A tryptophan lies in a loop of the target, an archaeal UBC core domain-containing protein, at a site it shares with two histidines and strands bearing both hydrophobic and charged side chains. The binder is an antibody Fv. Every structure and binding outcome here is a model's prediction, and none has been measured in an assay.

Target sequence: MSIPSTKPATEQDLFVENDTHGFEEKTEIEAPKMHSVLVDGWPAKAGVGSFGAFSTRIVIKFDSPHPEYGEEFATKHFMFDESQPGLVRWGHDNATMRIQKILEQ

Starting design: VH: QVQLKESGPGLVAPSQSLSITCTVSGFSLADSSVSWIRQPPGKGLEWLGVIFFSGVTQYNSAFLSRLSISKDNSKSQVFLKMNSLQTDDTAIYYCVRIRYELLDVWGAGTTVTVSS VL: DVLMTQTPLSLPVSLGDQASISCRSSQSLKFYFLSPFLEWYLQKPGQSPQLLIYKVSKRFSGVPDRFSGSGSGTDFTLKINRVEAEDLGLYYCFQDLQYPDTFGGGTKLEIK

Here is the predicted structure of the unmutated complex.
């Protein structure tokens, strides 16, 4: 059993096609399939998309609470840096995170 | 200290265009997004649109045909332009900083009255 | 568009009373594992609005603990445990799950 390989994540790598409009009445809506990633080395699930809300967001659910971001993070104010693979700026001073997509073996 | 200050024309005739400049200090427009919000007299708050730190914009669809938001990072200024004003565009206009997805610092607002 | 309906429109109180303000959204603000996209703002007389509560129940920096928020999906409540004079003004709920971002119609907290 080996540790999964990673690559720097692009916005396209994290795209989520699920466009559900959130919660359906009386039926639990399955969360969209998000991608397994490391955010600055921390295991998480991440996705980029509208998620049915028409506001494109990057959404991150950490497997364990991140010391800076806690259990979850989402923003519609983000930009993938074209010159630094996997680097995402989200618009607060030196606020960046490096996202690596976990590749299945 | 973080500040946003709106400067607008005060009085505008119907059918004319509105231009408001939001001058910011204490933070960089390259690092924070800014929303425009207005408050008509005796009514609640109305979101007009946003300019992201990247320069990408998003507008309330109700204003899409006549609203334009732009900025100049080097001058620390955000600009609102709205065409074809009518009397119901009379309002206080605010520029507001977005940080951590929150409208965390508001300008004092500038009153625009649309009247002949 | 997500319609945000606040009640009551006016809430007269005596100082020291508990106050409760309701906000109902026309669509759920809950999205999967994320906290609902619901915030509360206070506009004191003659001032610009200021953030009080985000993610339904989290107090913004400097906000006294007499303010509390609760709710789910479409129904949200702001409570003020013991109203003080500095709490008077207009309260707005706000959603930013979907464009356009929308505010409730406002609730005026005022002295009887």
């Amino acid at each position: 059993m080996s540790i999964p390989s990673t690559k720097p994540a692009t916005e396209q790598d994290l795209f989520v096609e699920n466009d559900t409009h959130g919660f359906e009445e009386k039926t639990e809506i399955e969360a969209p399939k998000m991608h397994s990633v490391l955010v600055d080395g921390w295991p998480a699930k991440a996705g980029v998309g509208s998620f049915g809300a028409f506001s494109t967001r990057i959404v991150i659910k950490f497997d364990s609470p991140h010391p800076e971001y806690g259990e979850e993070f989402a923003t519609k104010h983000f930009m993938f840096d074209e010159s630094q693979p996997g680097l995402v700026r989200w618009g607060h001073d030196n606020a960046t995170m490096r996202i690596q997509k976990i590749l299945e073996q | 200290q973080v500040q946003l200050k709106e400067s607008g024309p005060g009085l505008v005739a119907p059918s004319q265009s509105l231009s408001i400049t939001c001058t910011v200090s204490g933070f960089s427009l390259a690092d924070s997004s800014v929303s425009w919000i207005r408050q008509p007299p005796g009514k609640g708050l109305e979101w007009l649109g946003v300019i992201f730190f990247s320069g990408v914009t998003q507008y309330n669809s109700a204003f899409l045909s006549r609203l334009s938001i732009s900025k100049d990072n080097s001058k620390s200024q955000v600009f609102l332009k709205m065409n074809s004003l009518q009397t119901d565009d009379t309002a206080i206009y605010y520029c507001v900083r977005i940080r951590y997805e929150l409208l965390d610092v508001w300008g004092a607002g500038t009153t625009v009255t649309v009247s002949s | 568009d997500v319609l945000m309906t606040q009640t009551p429109l006016s809430l007269p109180v005596s100082l020291g009373d508990q106050a409760s303000i309701s906000c109902r959204s026309s669509q759920s603000l809950k999205f999967y594992f994320l906290s609902p996209f619901l915030e509360w703002y206070l506009q004191k007389p003659g001032q610009s609005p200021q953030l009080l509560i985000y993610k339904v129940s989290k107090r913004f920096s400097g906000v006294p603990d007499r303010f509390s928020g609760s709710g789910s999906g479409t129904d949200f409540t702001l409570k003020i445990n013991r109203v003080e004079a500095e709490d008077l003004g207009l309260y707005y709920c706000f959603q930013d799950l979907q464009y356009p971002d929308t505010f409730g119609g406002g609730t005026k907290l005022e002295i009887k």

Heavy- and light-chain residues carry the prefixes H: and L:, and target residues carry none. Numbering is sequential along each chain. Each design mutates the reference, meaning the best design so far, and its mutations carry forward only if it becomes the new reference.

The first design combines H:D31→R, L:Y32→N and L:L34→W. H:D31 forms a salt bridge with R89, L:Y32 lies along I29 to P32, and L:L34 touches V59, E72 and A74. Predicted affinity falls sharply, and the model cannot place the binder reliably. Repulsion from R89 or crowding by tryptophan may contribute.

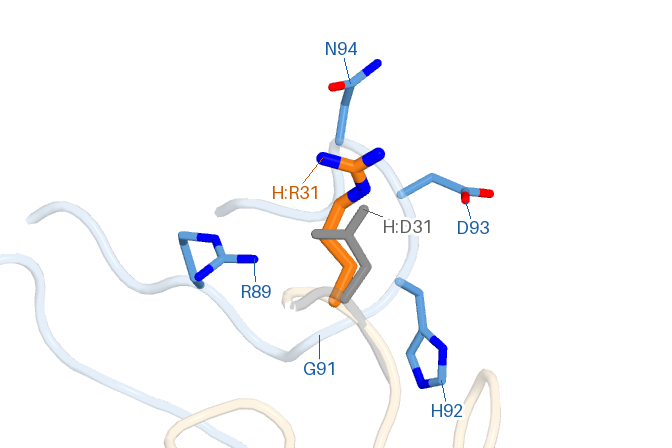
H:D31→R overlaid on the earlier pose near R89 and D93, with the old side chain gray, the new orange and target residues blue. In every panel, a dashed line is a polar contact in that particular model; the description keeps to bonds found in a majority of the models.

Next come H:S33→D, at a serine touching H77, and L:S35→E, at one hydrogen-bonded to E72. The predicted effect is neutral, so the reference stays. The aspartate hydrogen-bonds to H77 while the glutamate loses E72, changes that may cancel.

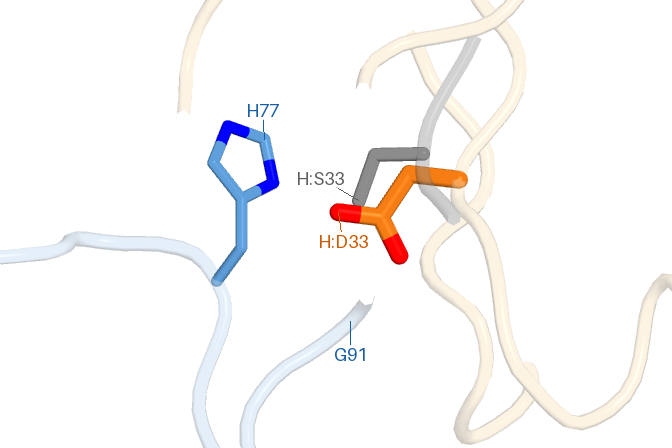
H:S33→D with H77 and G91.

H:F53→Y alters a ring nestled among H77, F78, M79, R89, W90 and G91, while L:Y32→V shortens the residue along I29 to P32. Predicted affinity falls. The tyrosine moves to G91, H92 and N94, and the valine keeps only P32. The added hydroxyl may suit the largely nonpolar patch poorly.

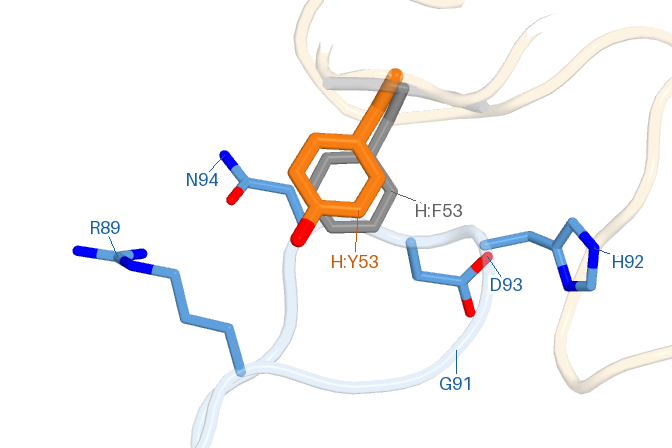
H:F53→Y near G91, H92 and N94, with the old binder overlaid on the new pose.

H:D31→T removes a charge paired with R89 but close to D93, and L:Y32→M replaces the ring beside P32. Predicted affinity rises, and this becomes the reference. Threonine keeps the backbone bond to H92, while methionine reaches M34 and F51. Less repulsion from D93 and better hydrophobic contact could each help.

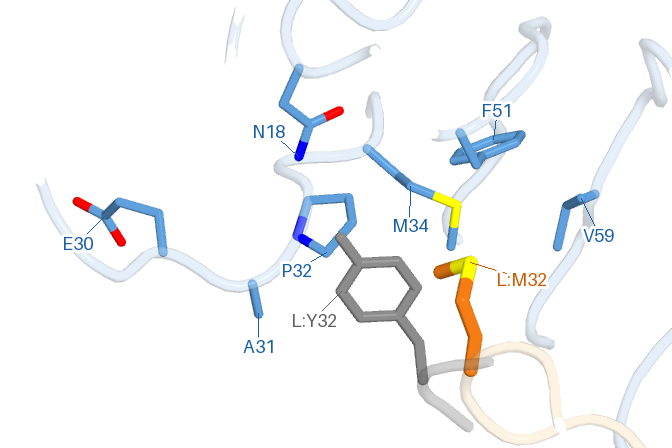
L:Y32→M with P32, M34 and F51.

L:F33→I, L:D96→N and L:Y99→T change residues that touch, respectively, M34, V59, K61 and E72; R57 and K76; and S55. The predicted effect is negative. Isoleucine retains only K61, asparagine loses K76, and threonine hydrogen-bonds to S55. The interface thins, though no single loss clearly explains the result.

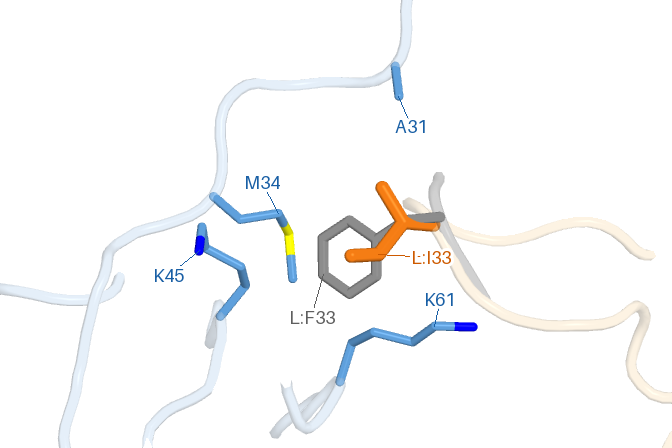
L:F33→I near M34 and K61, with the old binder overlaid on the new pose.

H:S33→P replaces a hydrogen-bond partner of H77, H:F53→M the ring against M79 and W90, and L:F37→V a contact with R57. By the model, this design is far less likely to bind. No dependable pose emerges, so distortion of the loop by proline is only one possibility.

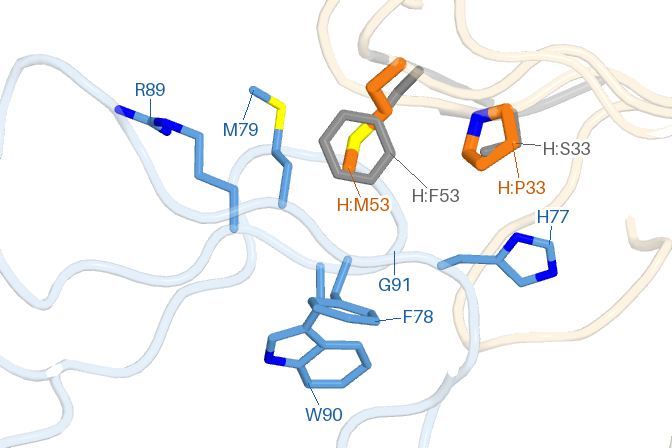
H:F53→M and H:S33→P with H77, M79 and W90.

H:F53→M returns at the same patch, now with L:L97→T and L:Y99→F, whose original residues both contact S55. Predicted affinity is about unchanged. Methionine keeps H77, F78, M79 and W90, threonine keeps a backbone bond to R57, and phenylalanine meets A53 and F54. Another nonpolar side chain can apparently stand in for H:F53.

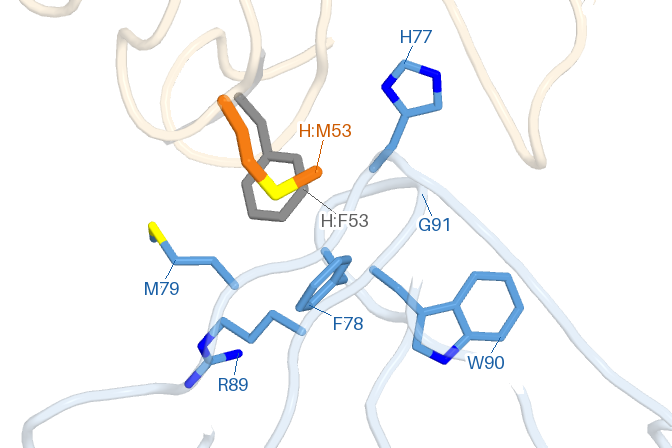
H:F53→M with H77, F78, M79 and W90.

The next design carries H:S54→D beside M79, L:F31→H against F51, F54 and V59, and L:Y99→W beside S55. The predicted effect is strongly negative. The binder shifts, histidine loses F54 and V59, and tryptophan extends to K76 and H77. A charge against M79 or the bulkier ring may be responsible.

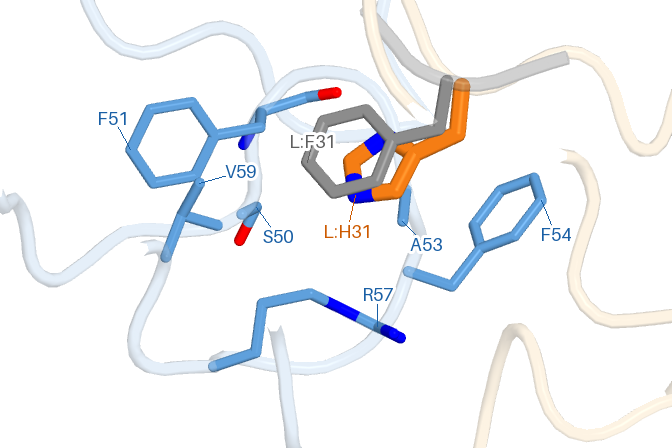
L:F31→H with F51, F54 and V59.

H:R99→E reverses a charge at H92, and L:F31→Q removes the ring touching F51, F54 and V59. Predicted affinity falls. Glutamate keeps the H92 contacts, and glutamine bonds to the backbone of S50 and F51. In this setting the new bonds may not repay the lost packing.

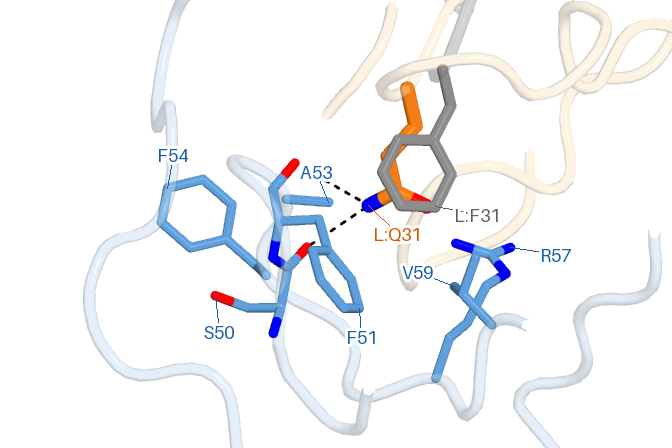
L:F31→Q with S50, F51 and V59.

H:T31→D restores the aspartate near D93, H:S33→N replaces a partner of H77, and H:E101→S shortens a residue bonded to T75 and K76. The model finds binding less likely. The R89 salt bridge returns, but asparagine only grazes W90 and G91, and serine bonds to the A74 backbone instead. Losing hold of T75 to H77 is a plausible cost.

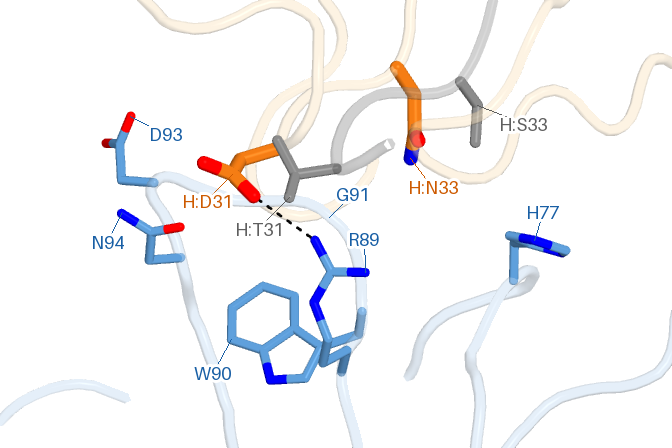
H:T31→D and H:S33→N with H77, R89 and D93.

H:T31→N, beside H92 and D93, comes with L:F33→D, against M34, V59, K61 and E72, and L:D96→E, at R57 and K76. Predicted affinity holds roughly level. The backbone bonds persist, and L:D33 forms a salt bridge with K61 that may offset the missing ring.

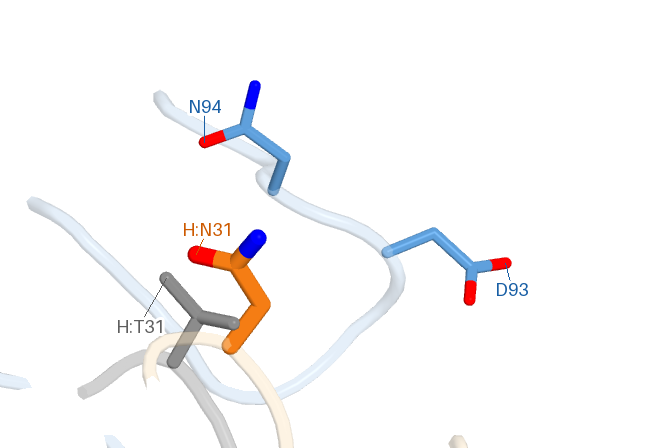
H:T31→N with D93 and N94.

H:V50→L changes a residue without a steady target contact, H:E101→W the partner of T75 and K76, and L:F33→Y the ring against M34 and K61. Predicted affinity falls steeply. The model settles on no clear placement; perhaps tryptophan is too large for the glutamate's space.

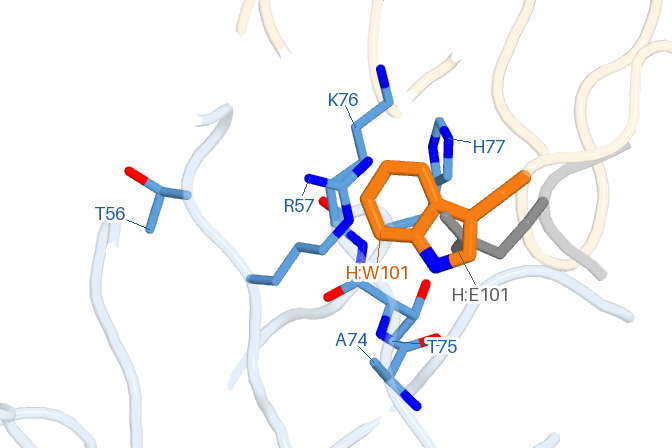
H:E101→W overlaid on the earlier pose near T75 and K76.

H:Y100→R replaces a ring against W90 and H92, alongside L:Y99→A at S55 and L:P100→V, where there is no lasting contact. The predicted effect is negative. Arginine pairs with E68 but loses W90, alanine only brushes S55, and valine gains no contact. The salt bridge may be a poor exchange for aromatic packing.

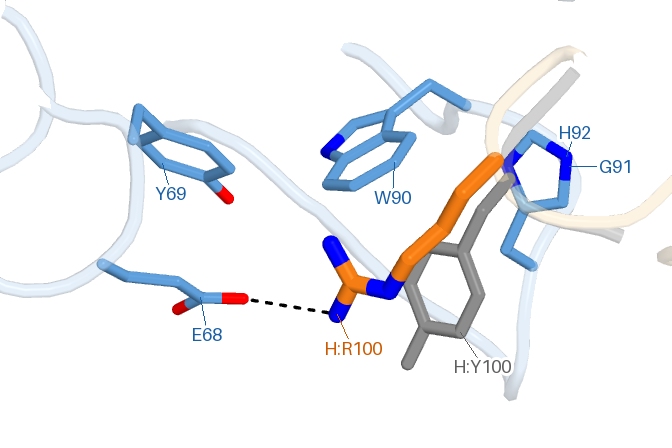
H:Y100→R with E68, W90 and H92.

L:F31→Q, at the ring against F51, F54 and V59, now joins L:M32→Y, at M34 and F51, and L:D101→Y, at a salt bridge to K76. By the model, this design is more likely to bind, and it becomes the reference. In a shifted pose, L:Y32 settles among V16, P32, M34, G49, F51 and V59, hydrogen-bonding to D19 and the S50 backbone. L:Q31 also bonds to that backbone, while L:Y101 bonds to R57 and rests against K76. The starting design also has L:Y32, but lying along I29 to P32, so its fit probably depends on the accompanying mutations.

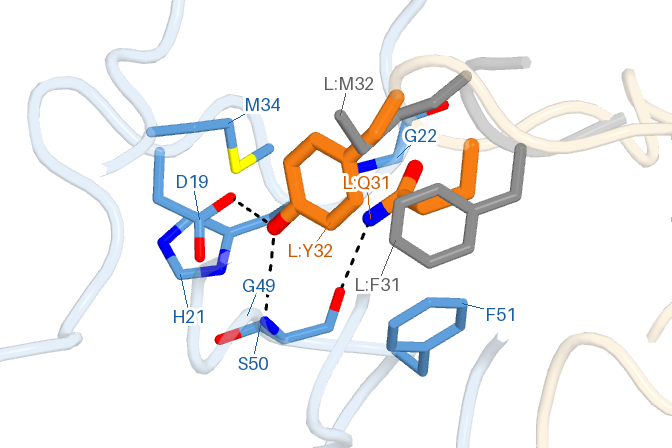
L:M32→Y and L:F31→Q with D19, M34, S50 and F51.

H:F52→Y adds a hydroxyl beside H77, H:E101→D shortens the residue along F73, T75 and K76, and L:L34→A trims one touching F51, V59, E72 and A74. The predicted effect is severely negative, with no trustworthy pose. Shorter side chains may leave gaps at both patches.

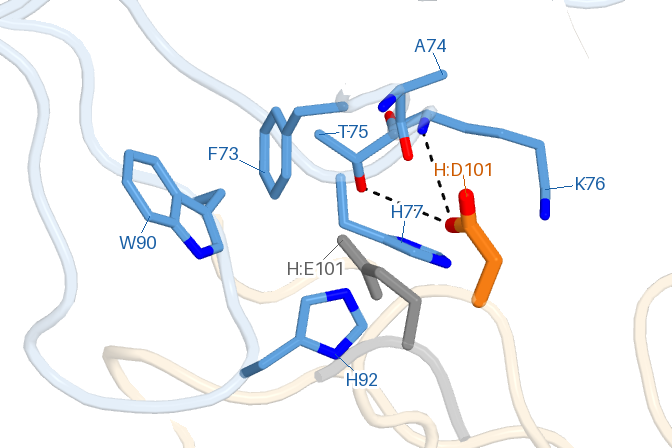
H:E101→D with F73, T75 and K76.

L:K30→T alters a residue with no stable contact, and L:S35→T a hydrogen-bond partner of E72. Predicted affinity hardly moves. L:T30 stays unengaged and L:T35 keeps the E72 bonds, presumably because threonine preserves the hydroxyl.

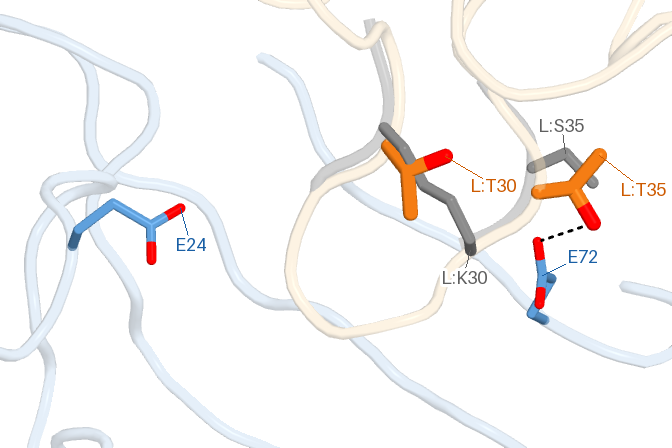
L:S35→T and L:K30→T with E24 and E72.

H:S54→N enlarges a residue hydrogen-bonded to H77, and H:R99→L replaces one bonded to H92 and paired with D93. Binding becomes much less likely by the model, and the pose is uncertain. Leucine's side chain cannot hydrogen-bond to H92, and asparagine may crowd H77.

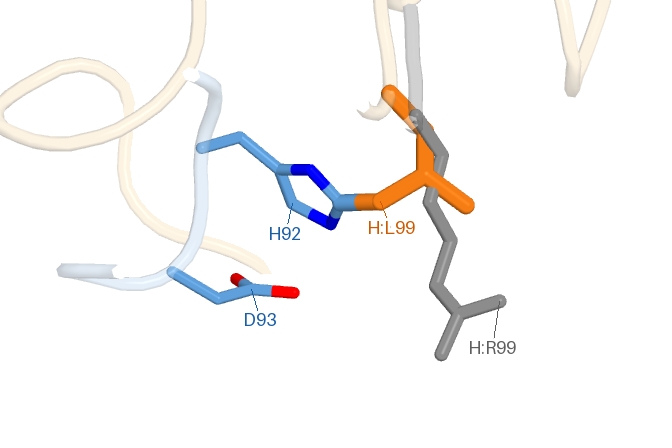
H:R99→L with H92 and D93.

H:T31→S changes a residue along H92 to N94, H:S33→D one now lacking steady contact, and H:R99→E the partner of H92 and D93. Predicted affinity rises, making this the reference. Serine hydrogen-bonds to D93, aspartate just skims G91, and glutamate bonds to H92 and the D93 backbone. These bonds may outweigh the lost salt bridge, although the earlier fall in a design with H:R99→E suggests that context matters.

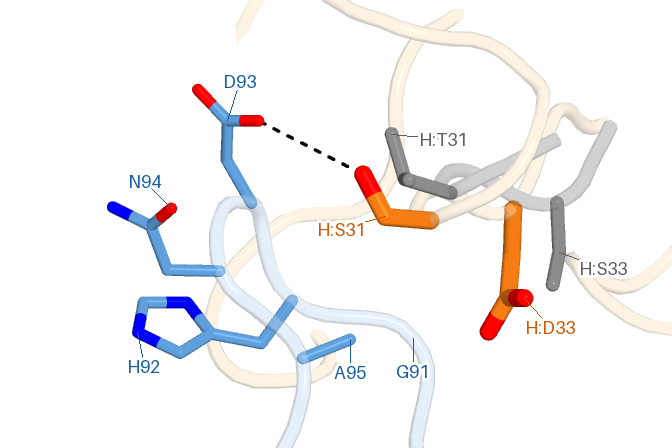
H:T31→S and H:S33→D with G91, H92 and D93.

This last design is the best overall, with predicted affinity far above the start. It differs from the start by H:D31→S, H:S33→D, H:R99→E, L:F31→Q and L:D101→Y.

Final design: VH: QVQLKESGPGLVAPSQSLSITCTVSGFSLASSDVSWIRQPPGKGLEWLGVIFFSGVTQYNSAFLSRLSISKDNSKSQVFLKMNSLQTDDTAIYYCVRIEYELLDVWGAGTTVTVSS VL: DVLMTQTPLSLPVSLGDQASISCRSSQSLKQYFLSPFLEWYLQKPGQSPQLLIYKVSKRFSGVPDRFSGSGSGTDFTLKINRVEAEDLGLYYCFQDLQYPYTFGGGTKLEIK

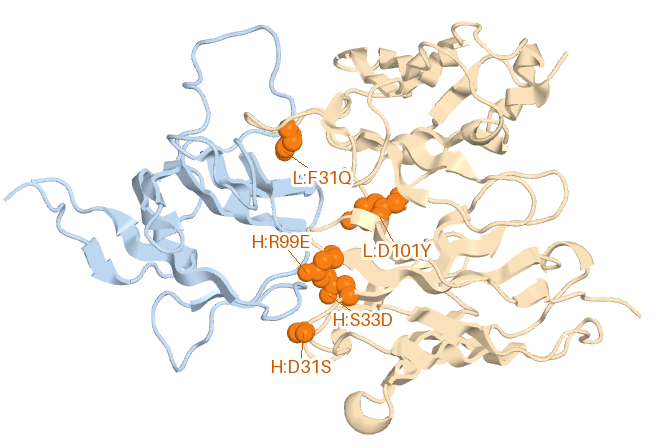
The final complex, with the target pale blue, the binder pale orange and side chains that differ from the start as orange spheres.

The predictions favor aromatic packing edged with hydrogen bonds, though mutations always come in groups, so each preference is an inference. On the heavy chain, they favor a nonpolar residue at H:53 against M79 and W90, tyrosine at H:100 against W90 and H92, and glutamate at H:101 along T75 and K76. Small, neutral polar residues suit H:31 and H:54, and H:99 appears to need a hydrogen bond to H92 more than a particular charge.

On the light chain, they favor tyrosine at L:32 reaching D19, M34 and F51, together with glutamine at L:31 and tyrosine at L:101 by R57 and K76. Leucine at L:34 and a hydroxyl at L:35 cover the strand around E72. The changes to avoid, each seen only in designs with lower predicted affinity, are replacing H:Y100 or H:E101, resizing L:L34, enlarging H:S54, and placing arginine at H:31, proline at H:33, tyrosine at H:53 or leucine at H:99.